# Side-chain substitutions in a minibinder against a bacterial monooxygenase

The target is a bacterial antibiotic biosynthesis monooxygenase.

Target sequence: MTVPVVAIFEVNVGAEETVEALFRGVIETTLTEEGCISYQLNRDAENPRRFVWTEEWASRELLQKHIEAPHIAALFEALPQYLTSSEVIALTPIAGGKAQG

Starting minibinder sequence: SKFQRDINRLRREVERILREIRRLIRIIESGKEPIDYRRMYRVFIKIAKSLIDLYAIDRAAIPGEKRRVREVDRLIKEAFRLNRDLLRAAHENS

Folding the sequences together gives this model.
Amino acid sequence: MTVPVVAIFEVNVGAEETVEALFRGVIETTLTEEGCISYQLNRDAENPRRFVWTEEWASRELLQKHIEAPHIAALFEALPQYLTSSEVIALTPIAGGKAQG
Amino acid sequence: SKFQRDINRLRREVERILREIRRLIRIIESGKEPIDYRRMYRVFIKIAKSLIDLYAIDRAAIPGEKRRVREVDRLIKEAFRLNRDLLRAAHENS
Repeated sequence: MTVPVVAIFEVNVGAEETVEALFRGVIETTLTEEGCISYQLNRDAENPRRFVWTEEWASRELLQKHIEAPHIAALFEALPQYLTSSEVIALTPIAGGKAQG
Repeated sequence: SKFQRDINRLRREVERILREIRRLIRIIESGKEPIDYRRMYRVFIKIAKSLIDLYAIDRAAIPGEKRRVREVDRLIKEAFRLNRDLLRAAHENS
């Protein structure tokens, strides 16, 4: 059973580019992690200060390992000075899937 | 039972996190120390880990146990709300 995750970060006025650069810095490494099925950085189309990660992980244990990973630790040591809010939502899949051509 | 042990342990951890956030807000508002962003990071990670642990407990819970899961979920949501206050305090005092 996979674990979909939504992580929501709102940033200080003027921090948008700085935070995007910090977030971009972890993407390639995260995509190589065991259990990472998808890892997408998005911006709220109507609020340029809100970033949303949409993620899917193979298990709770592998998501936990990701949260504790050194590159994530380094990100989150730098990040709080630029944030006005942060939230993580772990989800239970109900229905859906990938579209096929 | 395993559920009772797990949910009680998690509730206690979340209550500790809530106390730590409130303490960090007081420290920041006092202006007596530089803002400890590493400690703020560790708090956020503890909230996130608690949510993941609750997810696992909830998936295994039977219908009669869901009320207790919801109780801890409310505490975790409060922890995220207080973490927002912590971030605001750090911004205003930086």

All structures and effects described here come from a prediction model rather than from measurement, and real binding may differ.

## 1. Isoleucine 52 to aspartate

The first mutant changes isoleucine 52, in the binder's second helix, to aspartate. The isoleucine rests against target residues Arg60, Leu63 and Ile67. Predicted binding is weaker, and the starting design remains the parent sequence. The mutant cannot be placed reliably on the target, probably because a short, charged side chain is costly to bury against a largely nonpolar patch.

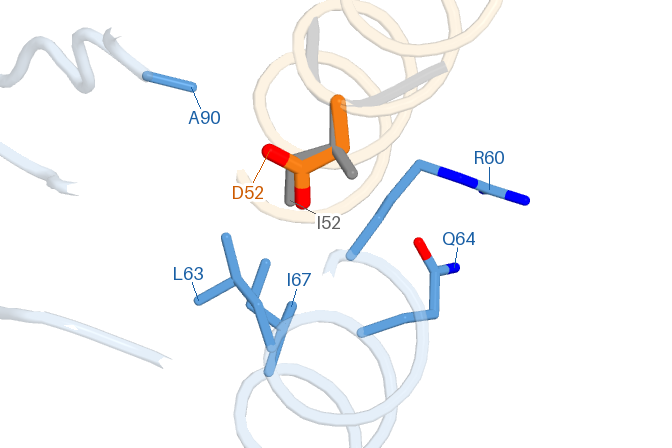
Isoleucine 52 (gray) to aspartate (orange), overlaid on the parent's pose, with target residues Arg60, Leu63, Gln64, Ile67 and Ala90 in blue. The close-ups each come from a single predicted structure, whose polar contacts are dashed; the description keeps to bonds found in a majority of the models.

## 2. Phenylalanine 44 to glutamine

Binder Phe44, also in helix 2, touches the target's Phe9, Phe76, Ser86 and Val88. With glutamine in its place, predicted affinity decreases, and the substitution is dropped. No dependable binding arrangement emerges. Glutamine may be too small to fill the space that the ring occupies.

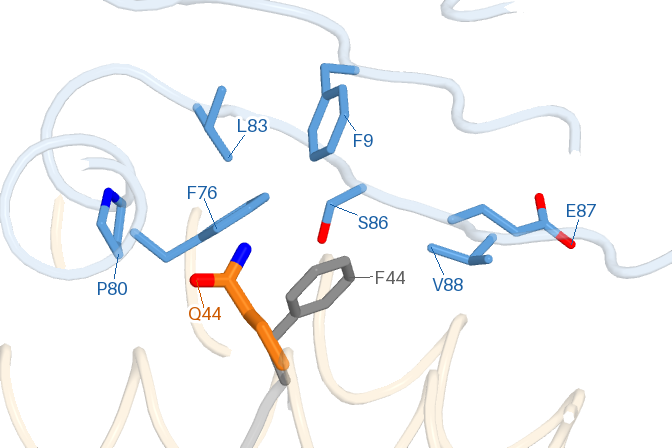
Phenylalanine 44 to glutamine, overlaid on the parent's pose, near target Phe9, Phe76, Ser86 and Val88.

## 3. Alanine 56 to glycine

Alanine 56, which lies against target Arg60 from late in helix 2, becomes glycine. Predicted binding is much stronger, and this mutant becomes the parent sequence. Gly56 only grazes the arginine. The contacts do not explain so large a gain, although removing the methyl group may let the helix settle more comfortably against the target.

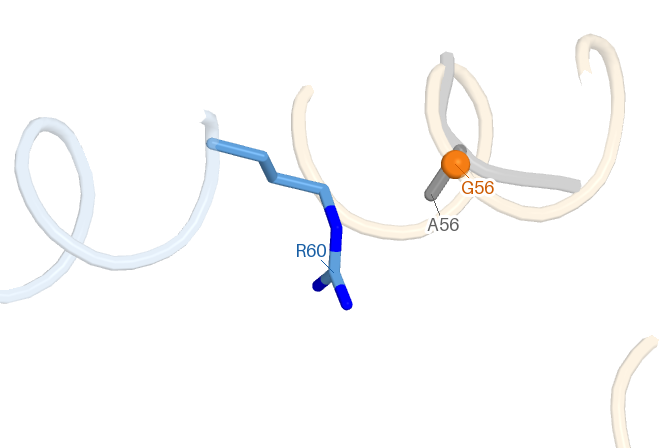
Alanine 56 to glycine, beside target Arg60.

## 4. Leucine 87 to isoleucine

In helix 3, binder Leu87 meets target Pro80, Leu83, Thr84 and Ser85. Its replacement by isoleucine is strongly disfavored by the calculation, so leucine stays. The mutant's position on the target is uncertain. Since the two residues are isomers, shape is the likely cause: isoleucine branches next to the backbone, which shifts its bulk and suits a helix less well.

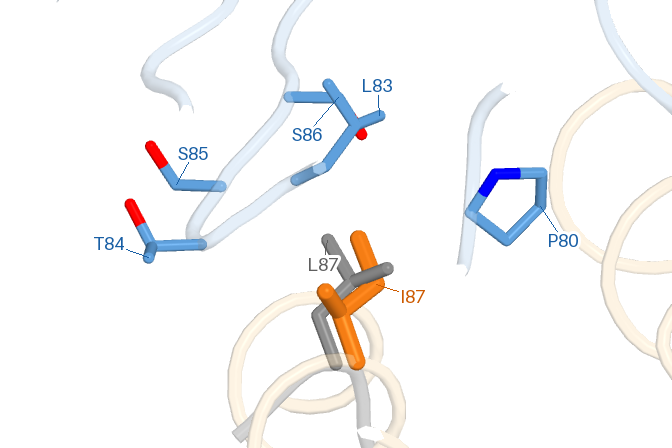
Leucine 87 to isoleucine, with target Pro80, Leu83, Thr84, Ser85 and Ser86.

## 5. Phenylalanine 44 to glutamine, with Gly56

Phenylalanine 44 to glutamine is now made in the Gly56 parent, where the ring still contacts target Phe9, Phe76, Ser86 and Val88. Predicted affinity is far lower, and phenylalanine is retained. Gln44 makes only glancing contact with target Phe76, Pro80, Leu83 and Ser86, which suggests that it leaves the site underfilled.

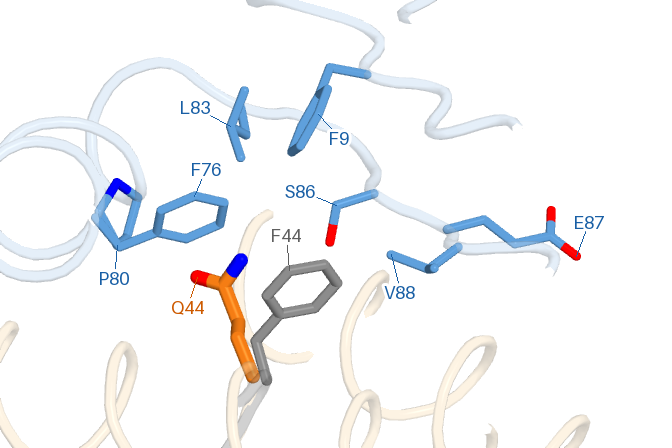
Phenylalanine 44 to glutamine, among target residues including Phe9, Phe76, Pro80, Leu83 and Ser86.

## 6. Leucine 51 to valine

Leucine 51 in helix 2, which leans on the target strand at Val88 and Ile89, is shortened to valine. Predicted affinity increases, and Val51 joins Gly56 in the parent sequence. The valine touches target Ile89 and Ala90, and binder Tyr55 also gains contact with Ala90. A compact nonpolar side chain may allow a closer fit between helix and strand.

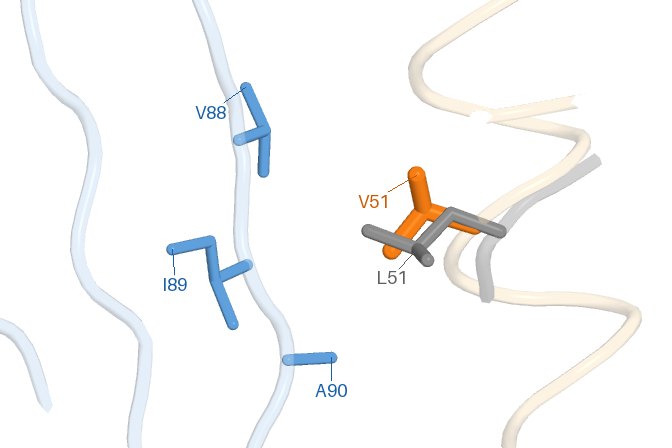
Leucine 51 to valine, against target Val88, Ile89 and Ala90.

## 7. Arginine 38 to lysine

Binder Arg38, early in helix 2, only just reaches target Glu77. Changing it to lysine leaves predicted binding about the same, and the parent sequence is kept. Lys38 has no lasting target contact, and binder Val51 loses its contact with target Ala90. Neither interaction appears to contribute much here.

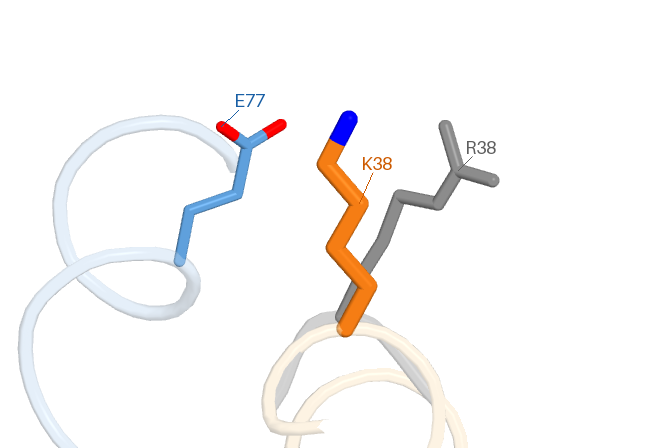
Arginine 38 to lysine, near target Glu77.

## 8. Aspartate 6 to glutamine

This mutant changes aspartate 6, a helix 1 residue with no persistent target contact, to glutamine. Predicted affinity is essentially unchanged, and the substitution is not carried forward. Gln6 does not engage the target either, as expected of a position outside the interface.

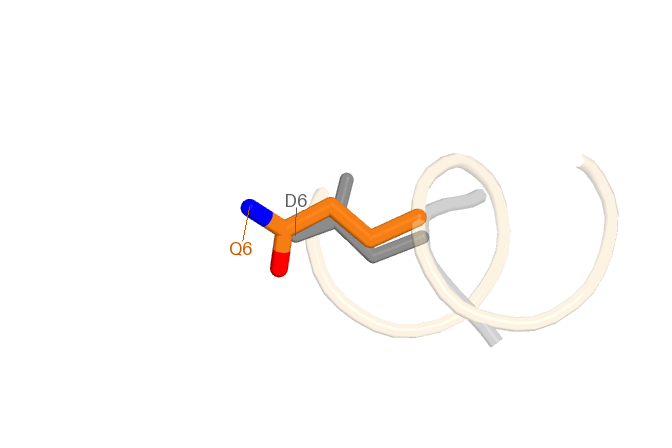
Aspartate 6 to glutamine, with no target residue close enough to be drawn.

## 9. Arginine 59 to tyrosine

Tyrosine replaces binder Arg59, a helix 2 residue that brushes target Met1 and Thr92. The calculation neither favors nor disfavors the mutant, so arginine remains. Tyr59 keeps only a faint contact with Met1, and the position is probably too peripheral for a ring to bury useful surface.

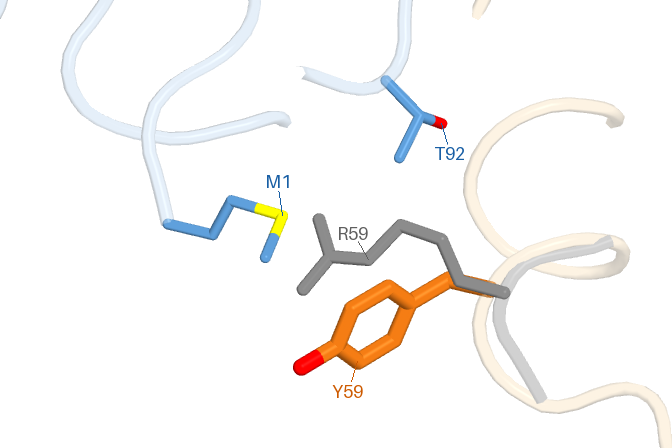
Arginine 59 to tyrosine, with target Met1 and Thr92.

## 10. Tyrosine 41 to glycine

Binder Tyr41, in helix 2, presses against Ala73, Phe76 and Glu77 of the target. When it becomes glycine, predicted affinity is much higher, and the parent sequence now carries Gly41, Val51 and Gly56.

Gly41 itself only skims target Phe76, Glu77 and Pro80, but its binder neighbors gain contacts. Arg38 lies against target Glu77, Arg42 forms a salt bridge with the same glutamate, and Ile45 meets target Ile67. Binder Val51, Tyr55 and His91 lose contact with target Ala90, Thr92 and Asn12, respectively. The tyrosine plausibly acts as a wedge whose removal lets the surrounding helix engage.

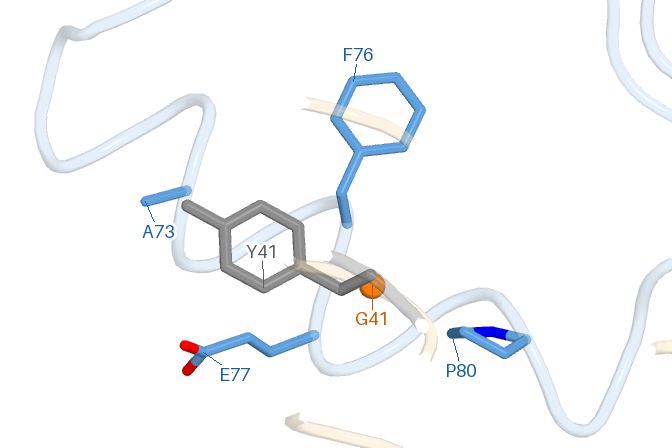
Tyrosine 41 to glycine, facing target Ala73, Phe76, Glu77 and Pro80.

## 11. Leucine 87 to lysine

Leucine 87, seated among target Pro80, Leu83, Thr84 and Ser85, is changed to lysine. Predicted binding is weaker, and the mutant is set aside. Lys87 keeps the last three contacts and adds a hydrogen bond to target Ser86, but no longer touches Pro80. The new bond apparently does not repay the loss of leucine's fit and the cost of partly burying a charge.

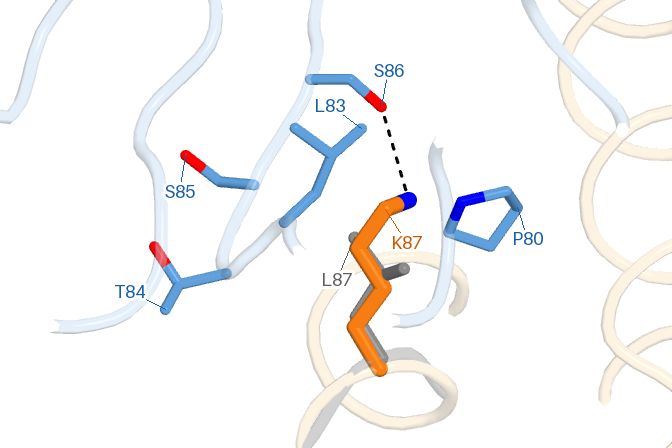
Leucine 87 to lysine, beside target Pro80, Leu83, Thr84, Ser85 and Ser86.

## 12. Arginine 38 to lysine, with Gly41

Arginine 38 to lysine recurs in a parent where the arginine both lies against target Glu77 and forms a salt bridge with it. Predicted affinity hardly moves, and arginine is kept. Lys38 still touches the glutamate but lacks the salt bridge, which may be dispensable because binder Arg42 also pairs with that residue.

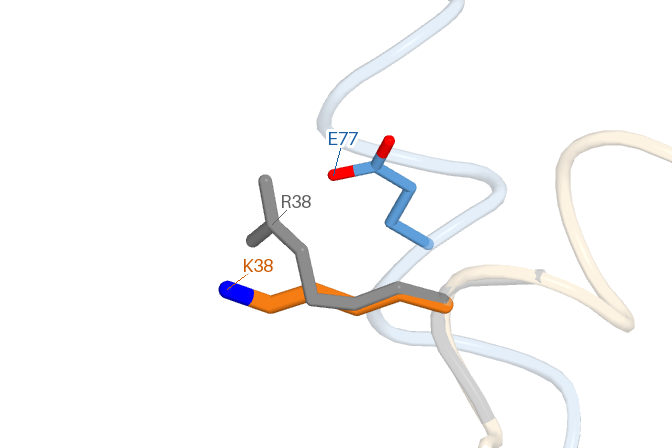
Arginine 38 to lysine, next to target Glu77.

## 13. Phenylalanine 44 to arginine

Here arginine replaces binder Phe44 in its site among target Phe9, Phe76, Ser86 and Val88. Predicted binding is comparable to that of the parent sequence, which is retained. Arg44 contacts Phe76 and Ser86, hydrogen bonding to both the backbone and the side chain of the serine, while binder Asn83 loses its own bond there. Arginine is longer than glutamine, and its reach and polar bonds may offset the lost contacts with Phe9 and Val88.

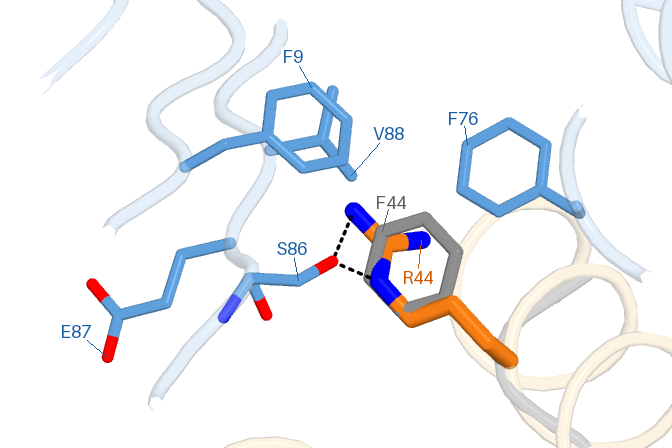
Phenylalanine 44 to arginine, with target Phe9, Phe76, Ser86, Glu87 and Val88.

## 14. Phenylalanine 80 to valine

Phenylalanine 80 of binder helix 3, which covers target Glu87 and Val88, is reduced to valine. There is no appreciable change in predicted affinity, and the parent sequence stands. Val80 touches only Glu87, so the ring's additional reach seems to add little.

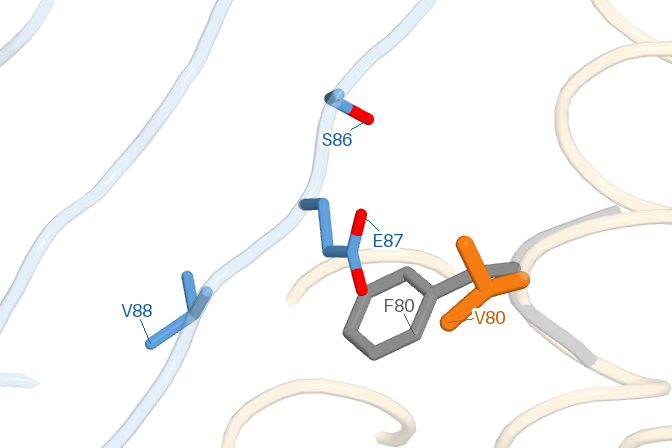
Phenylalanine 80 to valine, alongside target Ser86, Glu87 and Val88.

## 15. Lysine 49 to arginine

Binder Lys49, midway along helix 2, rests against target Glu68. An arginine here gives similar predicted binding and is not adopted. Arg49 forms a salt bridge with Glu68 and touches target Ile67, while binder Ile45 loses its contact with that isoleucine. The gains and the loss may cancel.

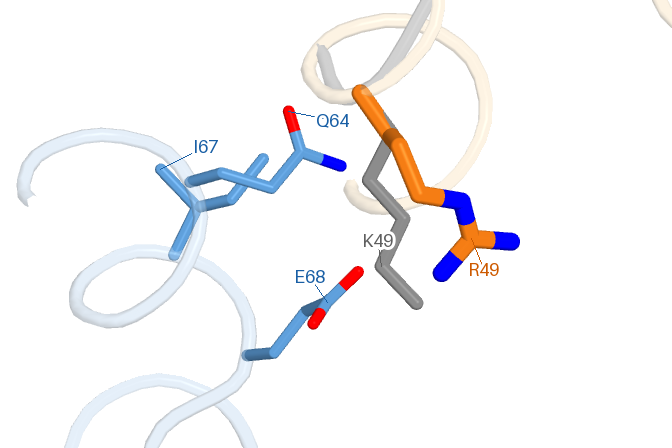
Lysine 49 to arginine, near target Gln64, Ile67 and Glu68.

## 16. Lysine 49 to aspartate

Changing lysine 49 to aspartate reverses the charge next to target Glu68. Predicted affinity stays about level, and lysine remains. Asp49 touches Glu68 despite their like charges and makes a backbone hydrogen bond with target Gln64, which also gains a bond from binder Asp53. These bonds may balance the repulsion, or exposure to solvent may make charge unimportant here.

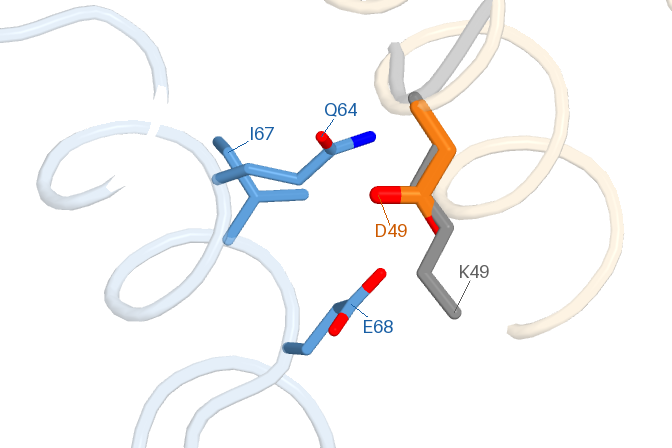
Lysine 49 to aspartate, near target Gln64, Ile67 and Glu68.

## 17. Glycine 41 to phenylalanine

Binder Gly41, in light contact with target Phe76, Glu77 and Pro80, becomes phenylalanine. The substitution is disfavored by the calculation and is discarded. Phe41 contacts target Ile72, Ala73, Phe76, Glu77 and Pro80, yet the salt bridge from binder Arg42 to Glu77 disappears. Like tyrosine, this ring seems to make its own contacts at the expense of its neighbors.

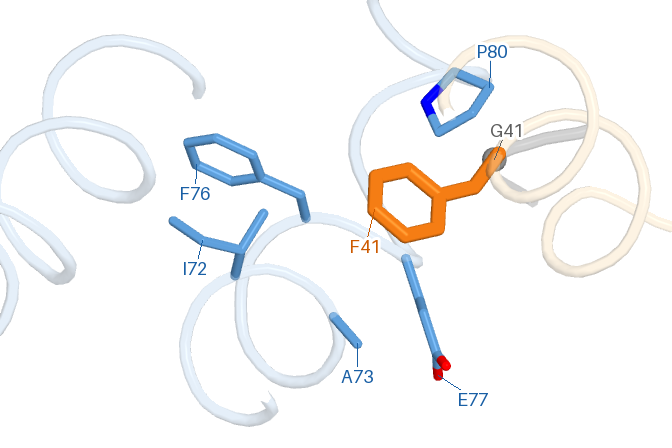
Glycine 41 to phenylalanine, facing target Ile72, Ala73, Phe76, Glu77 and Pro80.

## 18. Arginine 59 to valine

Valine takes the place of binder Arg59, which in this parent only grazes target Met1. Predicted binding is effectively unaltered, and the parent sequence is kept. Val59 lightly touches target Thr92, and binder Tyr55 loses its hydrogen bond to the backbone of target Leu91. That bond alone does not appear decisive.

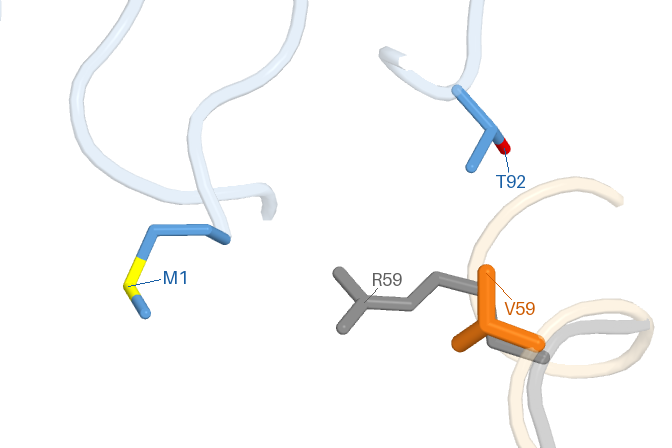
Arginine 59 to valine, with target Met1 and Thr92.

## 19. Valine 51 to proline

Valine 51, now in marginal contact with target Val88 and Ala90, is changed to proline. Predicted affinity decreases, so valine stays. Pro51 only brushes Val88, and contacts shift along the helix. Binder Ile45 moves from target Ile67 to Ala73, binder Ala48 meets target Val88, and binder Asp53 hydrogen bonds to target Gln64. Binder Tyr55 loses both its contact with target Ala90 and its bond to the Leu91 backbone. Proline cannot donate a helical hydrogen bond and probably distorts the main binding helix.

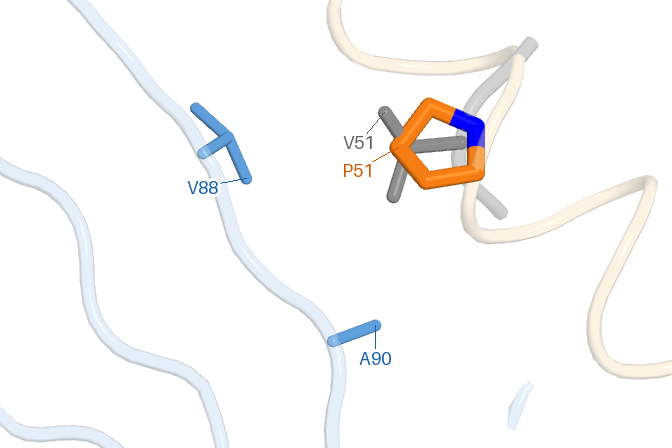
Valine 51 to proline, beside target Val88 and Ala90.

## The preferred design and what the target favors

The best design of the series combines tyrosine 41 to glycine, leucine 51 to valine and alanine 56 to glycine. Its predicted binding is much stronger than that of the starting design, and its interface is modelled with confidence.

Final sequence: SKFQRDINRLRREVERILREIRRLIRIIESGKEPIDYRRMGRVFIKIAKSVIDLYGIDRAAIPGEKRRVREVDRLIKEAFRLNRDLLRAAHENS

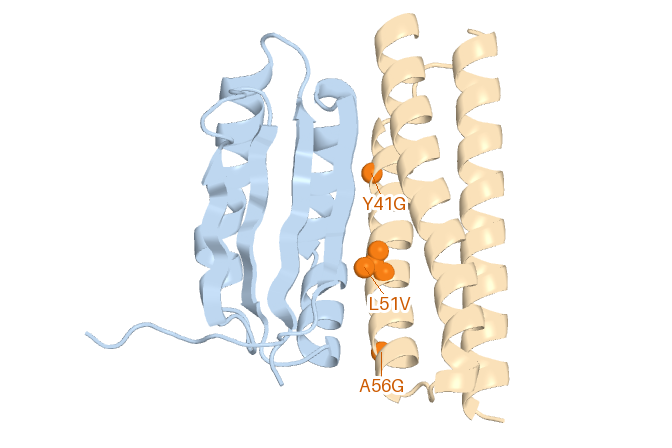
The whole final complex, with the target in pale blue, the binder in pale orange and the positions that differ from the start as orange spheres.

The predictions favor an interface carried by binder positions 44 and 52 in helix 2 and position 87 in helix 3. Position 44 calls for a large side chain that reaches target Phe76 and Ser86: phenylalanine or arginine serves, whereas glutamine does not. At 52, nonpolar isoleucine is preferred to aspartate against target Leu63 and Ile67. At 87, leucine is preferred to both isoleucine and lysine beside target Pro80 and Leu83. Modelled salt bridges from binder Arg42 to target Glu77 and from binder Asp53 to target Arg60 accompany this core, as do the contacts of binder Ile45 and Tyr55, although none of these four residues is tested by substitution.

Beside the core, the calculation favors small residues, with glycine at binder positions 41 and 56 and valine at 51. Positions 6, 38, 49, 59 and 80 tolerate the substitutions tried, without a predicted gain. Beyond disturbing the core, the predictions argue against proline at 51, within the binding helix, and against an aromatic ring at 41, even though such a ring touches more of the target.